# Design review: a nanobody against a Bacteroidota Lrp/AsnC ligand binding domain-containing protein

Target sequence: MENSFFCNIKLKQHDKKIGHRFVEDILNIDEVVECYHISGDYDFILKVYAKDMKHYQDFVFNKLGSVESIGSTQYFCNGRNKKYA

Starting nanobody, numbered sequentially rather than by an antibody scheme: EVQLVESGGGLVQPGGSLRLSCAASGRTSPKYPLAWFRQAPGQEREFVAGISGRGGSTLYADSVRGRFTNSRDNSKNTLYLQMNSLRAEDTAVYYCAALLGFGEGAVFSISEVMYWGQGTLVTVSS

The two are predicted to dock like this:
Amino acid sequence: MENSFFCNIKLKQHDKKIGHRFVEDILNIDEVVECYHISGDYDFILKVYAKDMKHYQDFVFNKLGSVESIGSTQYFCNGRNKKYA
Amino acid sequence: EVQLVESGGGLVQPGGSLRLSCAASGRTSPKYPLAWFRQAPGQEREFVAGISGRGGSTLYADSVRGRFTNSRDNSKNTLYLQMNSLRAEDTAVYYCAALLGFGEGAVFSISEVMYWGQGTLVTVSS
């Protein structure tokens, strides 16, 4: 297993159909291994595997960045990253 | 997309045992937590048992804890429900479900279900 990263996601709209589409689209991305629905300031937490911080950042910009339904994100995630931008 | 197919339902006497299976398919299916819900005639669907996508954590409704065992075979992508000490009140259609996240707030909510199976009937008759 590579390194684990976590990412908080807030969708643009609170619509059940949009949320289901988001989950399907996000789980089809290989790096995304788990998706948790949460309440509060964010709608979802993603668990993501990547080789290192560089590959994680590539995932964020290239794959996560293309997901239209995402309104805002906390890309550097809860926690365990030793480096922040 | 996820497809879920239940099997193993049938008629059993009180005190008996039955094992249900749910075959999951689809590219994303291994990443979803899976759960069993059931619906008795005239009732709403209720949670029975849930298990994480990796098979490590399980949760049971109080009414079945100690009698039912939920398990997941990742190599076959199949969810099982071993039902022991069956009672008349366990009579219901049992549904396999794939849903969002496991364990946030402790209880699988029916509102979090993304995919349902067709159901398998369990009748406990005396």

All structures and binding effects here are computed, not measured.

## 1. Ala106Val

Ala106Val, in CDR3, is expected to improve binding. Alanine makes no lasting contact, whereas valine rests against target strand residue Tyr36, a plausible match of branched hydrocarbon and aromatic ring. The pose also shifts, moving binder Arg27 from target Asn28 and Asp30 to a salt bridge with Glu24. This mutant becomes the incumbent, the design on which further changes are made.

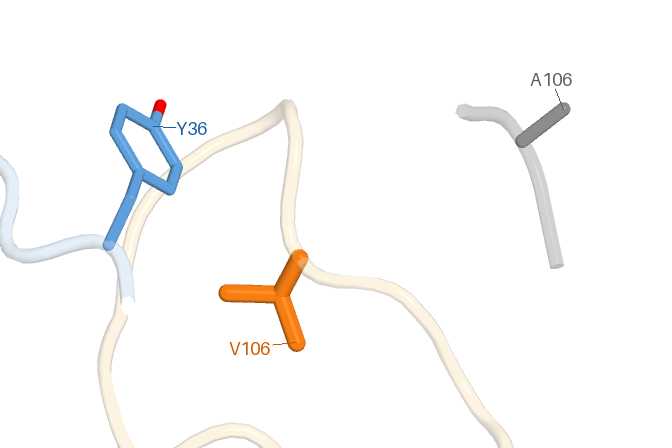
Ala106Val beside target Tyr36, with the old binder overlaid on the new pose (old side chain gray, new orange, target blue). Dashes in these pictures mark polar contacts in a single prediction; some don't hold up in repeat predictions, and the text doesn't count them.

## 2. Arg27Val

For predicted binding, Arg27Val in CDR1 is highly detrimental. Although close to the target's like-charged Arg21, the arginine forms salt bridges with Glu24 and Asp25 on the target helix. Valine cannot pair with these acids, which may explain why the mutant has no reliable pose.

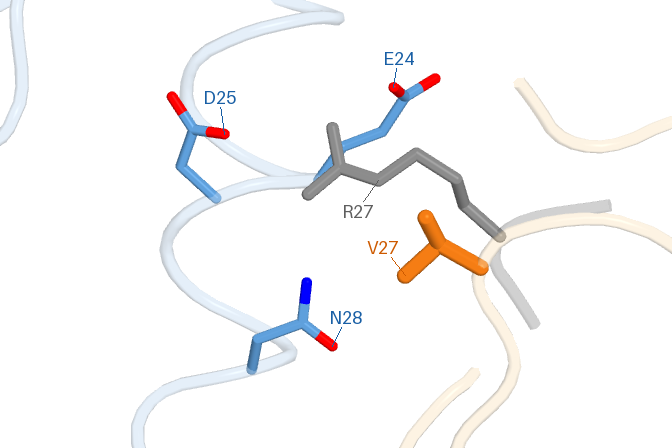
Arg27Val with target Glu24, Asp25 and Asn28.

## 3. Glu104Phe

According to the model, Glu104Phe in CDR3 likely diminishes binding. The glutamate's backbone hydrogen-bonds to target Tyr36, while phenylalanine finds no consistent partner. The pose shifts, and binder Arg27 loses target Glu24. Since the original bond uses the backbone, the side chain may act through loop shape.

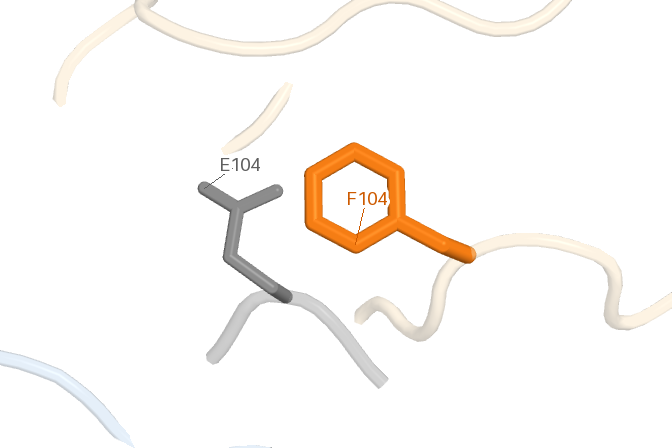
Glu104Phe, with the old binder overlaid on the new pose.

## 4. Arg27Met, Gly101Ala, Glu112Leu

Against the incumbent, Arg27Met with Gly101Ala and Glu112Leu likely loses heavily on binding. No dependable pose emerges. Nonpolar side chains replace both the arginine that pairs with the target helix and the CDR3 glutamate that hydrogen-bonds to target His37. Alanine adds bulk where binder Gly101 grazes target Val23 and Cys35. The individual effects cannot be separated.

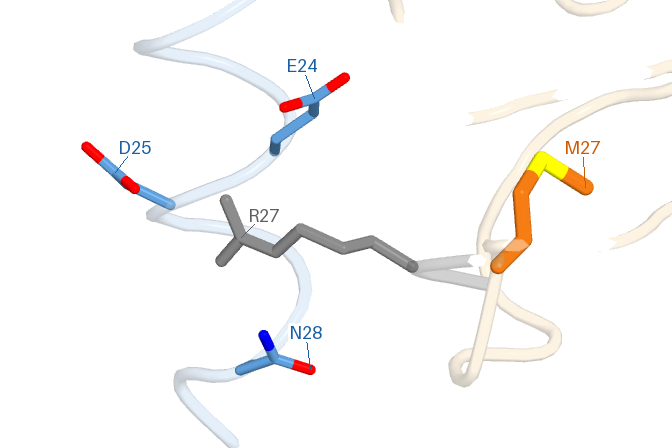
Arg27Met with target Glu24, Asp25 and Asn28.

## 5. Gly103Arg, Gly105Ser, Tyr115His

With Gly103Arg, Gly105Ser and Tyr115His in CDR3, binding is likely far looser than the incumbent's. In the incumbent, Gly103 skims target Glu34 and Tyr36, the Gly105 backbone bonds to target Tyr36, and Tyr115 hydrogen-bonds to target Glu24. The mutant cannot be placed confidently, perhaps because its loop is more constrained or histidine lacks tyrosine's reach.

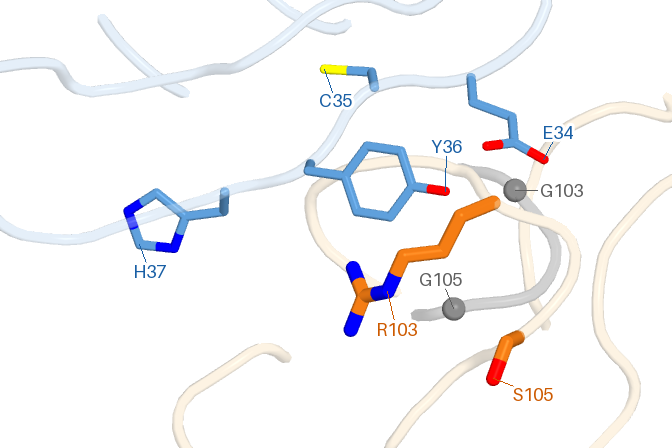
Gly103Arg and Gly105Ser with target Glu34 through His37.

## 6. Tyr32Gln

The Tyr32Gln mutant is predicted to bind better. Both side chains at this CDR1 position lie against target Leu27, and binder Met114 gains contact with target Glu24. A slimmer, flexible residue may fit the helix more easily, though the contacts offer little explanation. This mutant becomes the incumbent.

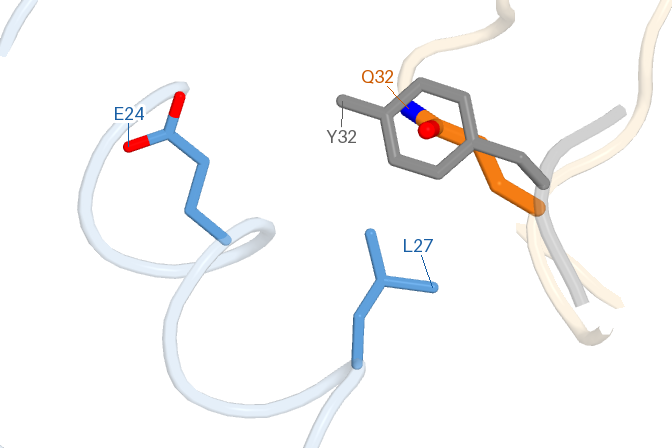
Tyr32Gln with target Glu24 and Leu27.

## 7. Ile110Glu

Ile110Glu is expected to leave binding about as it is. Neither residue at this CDR3 position steadily touches the target, which probably explains why the added charge matters little. The incumbent keeps isoleucine.

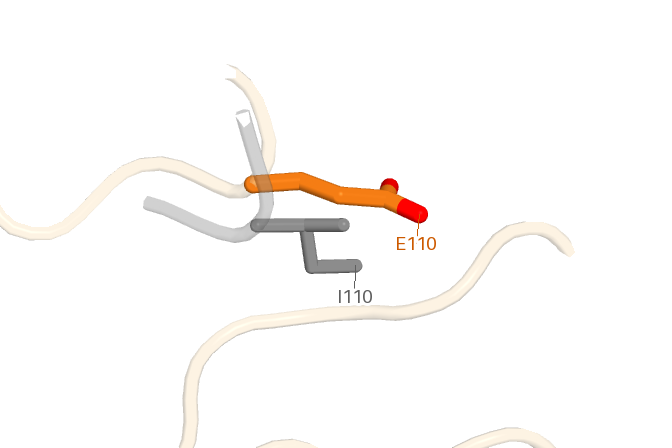
Ile110Glu on the binder.

## 8. Gln32Ile

As far as modelled binding goes, Gln32Ile is roughly neutral. Isoleucine only brushes target Leu27, and binder Met114 loses target Glu24. The tie suggests that neither that Met114 contact nor glutamine's amide is essential. Glutamine stays.

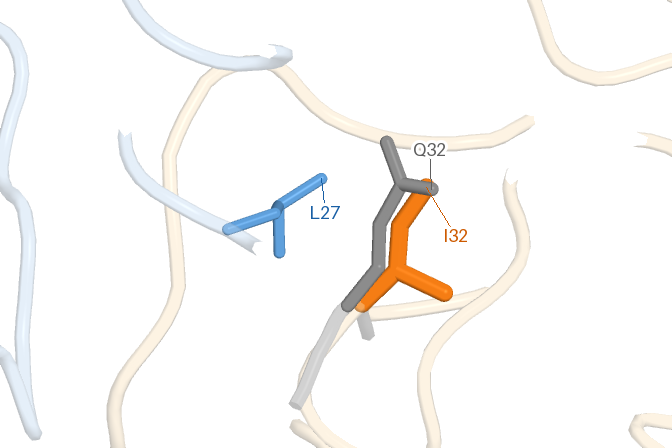
Gln32Ile with target Leu27.

## 9. Arg27Lys, Phe102Gln, Gly105Trp

The model indicates that combining Arg27Lys, Phe102Gln and Gly105Trp likely diminishes binding greatly. The mutant has no convincing pose. In the incumbent's CDR3, Phe102 nestles between the target's helix (Ile26, Leu27) and its Val32 to Cys35 stretch, a largely nonpolar site that probably suits glutamine poorly. Lysine keeps arginine's charge with different geometry, and tryptophan adds bulk near target Tyr36, so either could contribute.

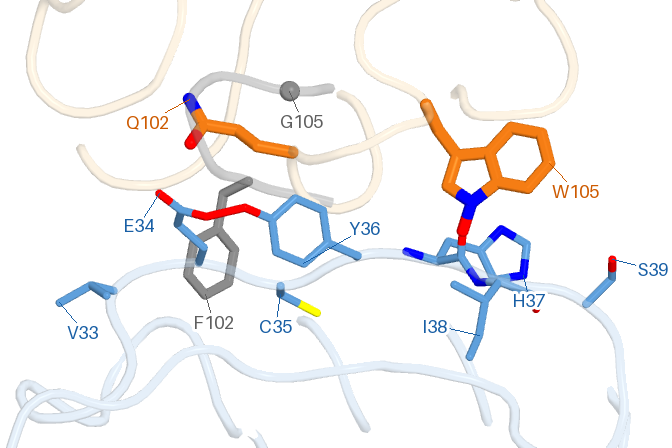
Phe102Gln and Gly105Trp with target Val33 through Ser39.

## 10. Phe102Ser

Compared with the incumbent, Phe102Ser likely loses on binding by a wide margin. Serine still touches target Cys35 and keeps the backbone-to-backbone hydrogen bond with it, but gives up the ring's contacts with target Ile26, Leu27, Val32, Val33 and Glu34. Binder Gly105 also loses its bond to target Tyr36. Backbone pairing apparently needs the support of a side chain that fills this site.

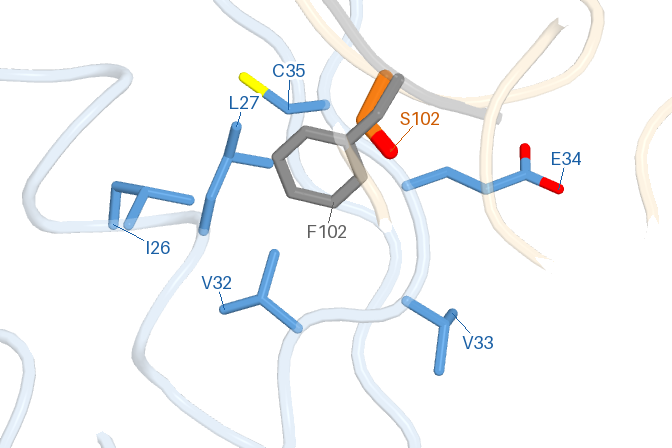
Phe102Ser with target Ile26, Leu27 and Val32 through Cys35.

## 11. Gly103Ser

Gly103Ser likely makes a much looser binder than the incumbent. A glancing contact with target Glu34 and Tyr36 gives way to an equally faint one with His37. The pose shifts, and binder Arg27 trades its salt bridges for a hydrogen bond to target Asn28. Glycine may permit a backbone turn or close approach that a side chain hinders.

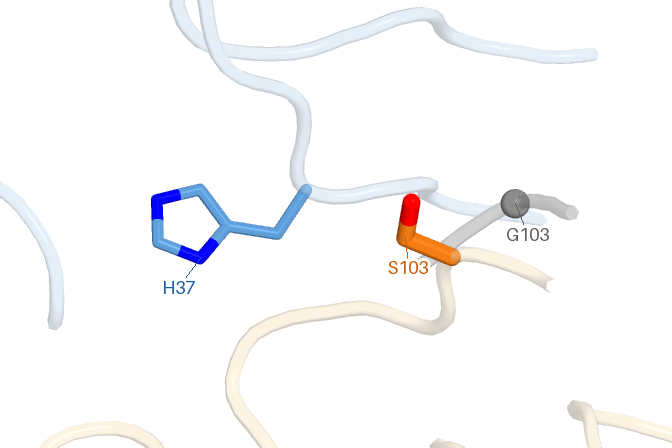
Gly103Ser with target His37, the old binder overlaid on the new pose.

## 12. Gly103Thr

The Gly103Thr mutant is predicted to bind far worse. Threonine gains a hydrogen bond to the backbone of target His37, yet the pose moves again and binder Arg27 loses target Glu24 and Asp25. The new bond seems poor compensation for the fit that glycine allows.

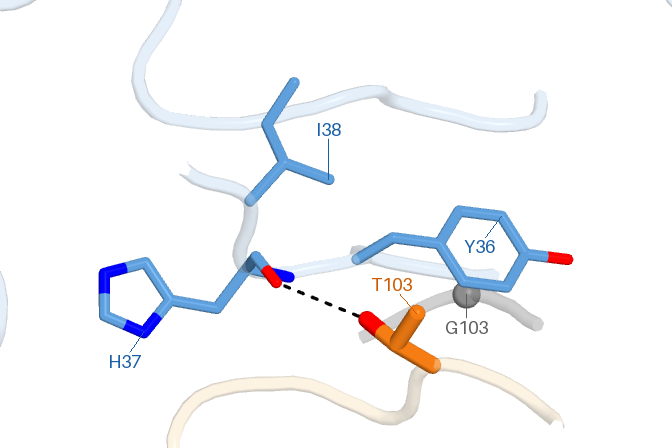
Gly103Thr with target Tyr36, His37 and Ile38, the old binder overlaid on the new pose.

## 13. Ser29Asp, Leu100Phe, Tyr115Arg

Together, Ser29Asp, Leu100Phe and Tyr115Arg are expected to weaken binding. In CDR1, aspartate still touches target Leu27 but lacks serine's hydrogen bond to its backbone. In CDR3, phenylalanine keeps target Val23 and exchanges His37 for His20 and Phe44. Arginine, despite its complementary charge, loses tyrosine's bond to target Glu24 and only grazes His20. The lost bonds may outweigh any gain in packing.

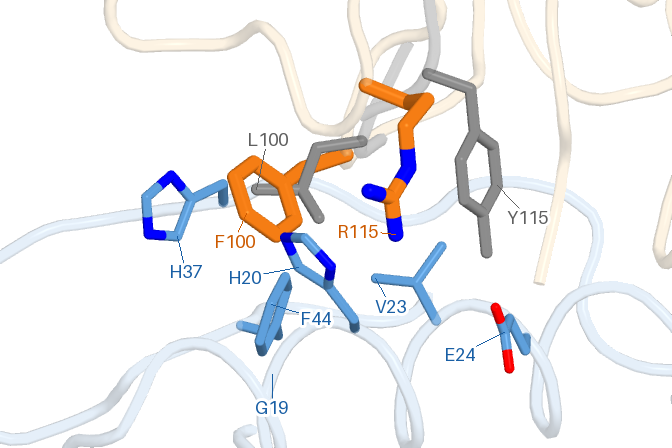
Leu100Phe and Tyr115Arg with target residues including His20, Val23, Glu24, His37 and Phe44.

## 14. Ser29Glu, Phe102Leu, Val106Tyr

For computed binding, the combination of Ser29Glu, Phe102Leu and Val106Tyr is severely detrimental. Glutamate removes serine's hydrogen-bond donor beside target Leu27, leucine may underfill the phenylalanine site, and tyrosine may crowd target Tyr36. Without a trustworthy pose, these explanations remain tentative.

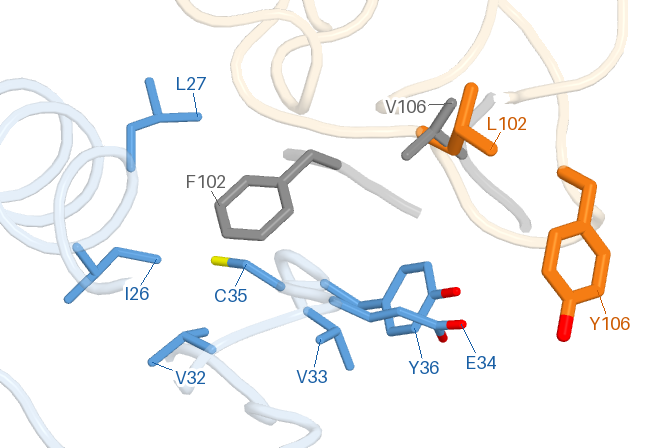
Phe102Leu and Val106Tyr overlaid on the earlier pose, with target Ile26, Leu27 and Val32 through Tyr36.

## 15. Ser52Thr, Leu99Pro, Gly105Glu

By the model's account, Ser52Thr with Leu99Pro and Gly105Glu likely enhances binding. Glutamate preserves the backbone bond to target Tyr36 and now also lies against that residue. Binder Tyr115 takes over from Met114 in packing against target Glu24. Binder positions 52 (CDR2) and 99 (CDR3) make no persistent contact before or after, though proline could stiffen the loop. No change can be credited alone, and all three enter the incumbent.

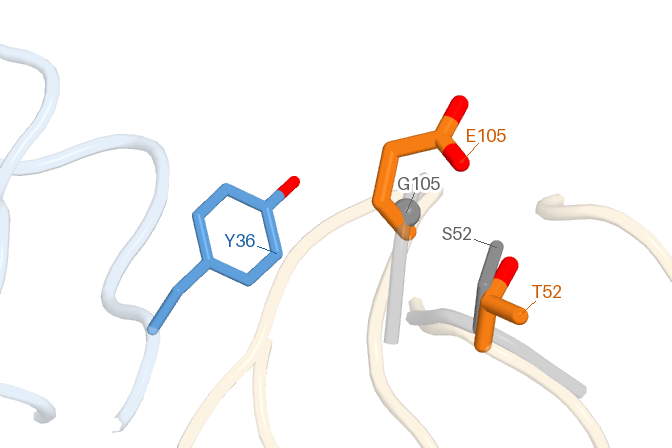
Gly105Glu and Ser52Thr with target Tyr36.

## 16. Ser29Leu, Met114Gln, Tyr115Arg

Against the incumbent, Ser29Leu with Met114Gln and Tyr115Arg likely loses badly on binding. Leucine maintains contact with target Leu27. In CDR3, glutamine bonds to the backbone of target His20 but gives up methionine's contact with Val23, while arginine scarcely engages target Glu24. Binder Arg27 also loses target Asp25, and binder Gln32 loses target Leu27. Together, these suggest a poorer grip on the helix.

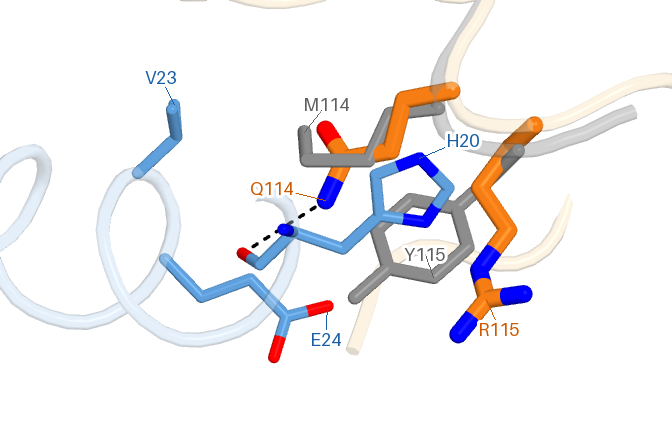
Met114Gln and Tyr115Arg with target His20, Val23 and Glu24.

## 17. Arg27His, Phe102Tyr, Glu105Tyr

With Arg27His, Phe102Tyr and Glu105Tyr, binding is likely looser than the incumbent's. Histidine swaps the salt bridge with target Asp25 for packing and a hydrogen bond at Asn28. Binder Tyr102 keeps phenylalanine's contacts and adds bonds to the backbones of target Ile26 and Val32, while binder Tyr105 retains glutamate's contacts. The lost charge pair or the cost of burying a hydroxyl could be responsible, but neither is isolated.

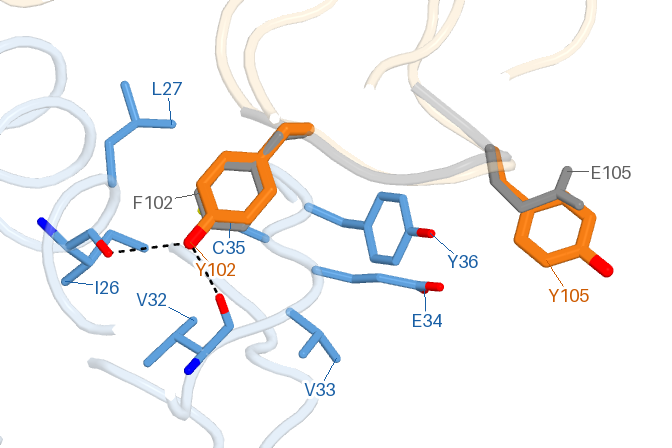
Phe102Tyr and Glu105Tyr with target Ile26, Leu27 and Val32 through Tyr36.

## The final design and what the target favors

The best design is mutant 15: EVQLVESGGGLVQPGGSLRLSCAASGRTSPKQPLAWFRQAPGQEREFVAGITGRGGSTLYADSVRGRFTNSRDNSKNTLYLQMNSLRAEDTAVYYCAAPLGFGEEVVFSISEVMYWGQGTLVTVSS

It carries Tyr32Gln, Ser52Thr, Leu99Pro, Gly105Glu and Ala106Val. It is predicted to bind far better than the starting nanobody, with moderate confidence in the modelled interface.

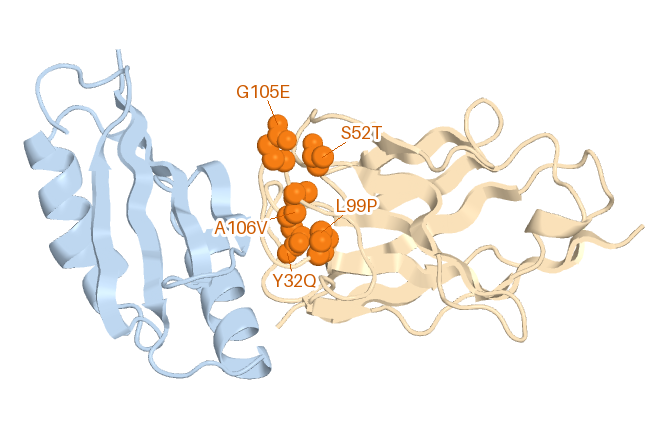
The final complex, with the target pale blue, the binder pale orange and side chains that differ from the start as orange spheres.

Along the target strand, the predictions favor a CDR3 anchored by Phe102, whose ring fills the space beside the helix while its backbone pairs with target Cys35. They favor glycine at binder position 103, backbone bonds from Glu104 and Glu105 to target Tyr36, and valine over alanine at 106, although valine's direct contact does not persist in the final model. Binder Leu100 covers target His20, Val23, His37 and Phe44, and binder Glu112 hydrogen-bonds to target His37.

Along the helix, they favor binder Arg27 by the target's acids, nonpolar Met114 against target His20 and Val23, and Tyr115 bonded to target Glu24, though the last two are tested only in combined changes. Binder Ser29, Lys31 and Gln32 surround target Leu27, with the lysine bonding to the target backbone and isoleucine serving about as well as glutamine.

The clearest changes for a binder to avoid, by these predictions, are a small polar residue at 102, a side chain at 103, phenylalanine at 104 and a nonpolar replacement for Arg27.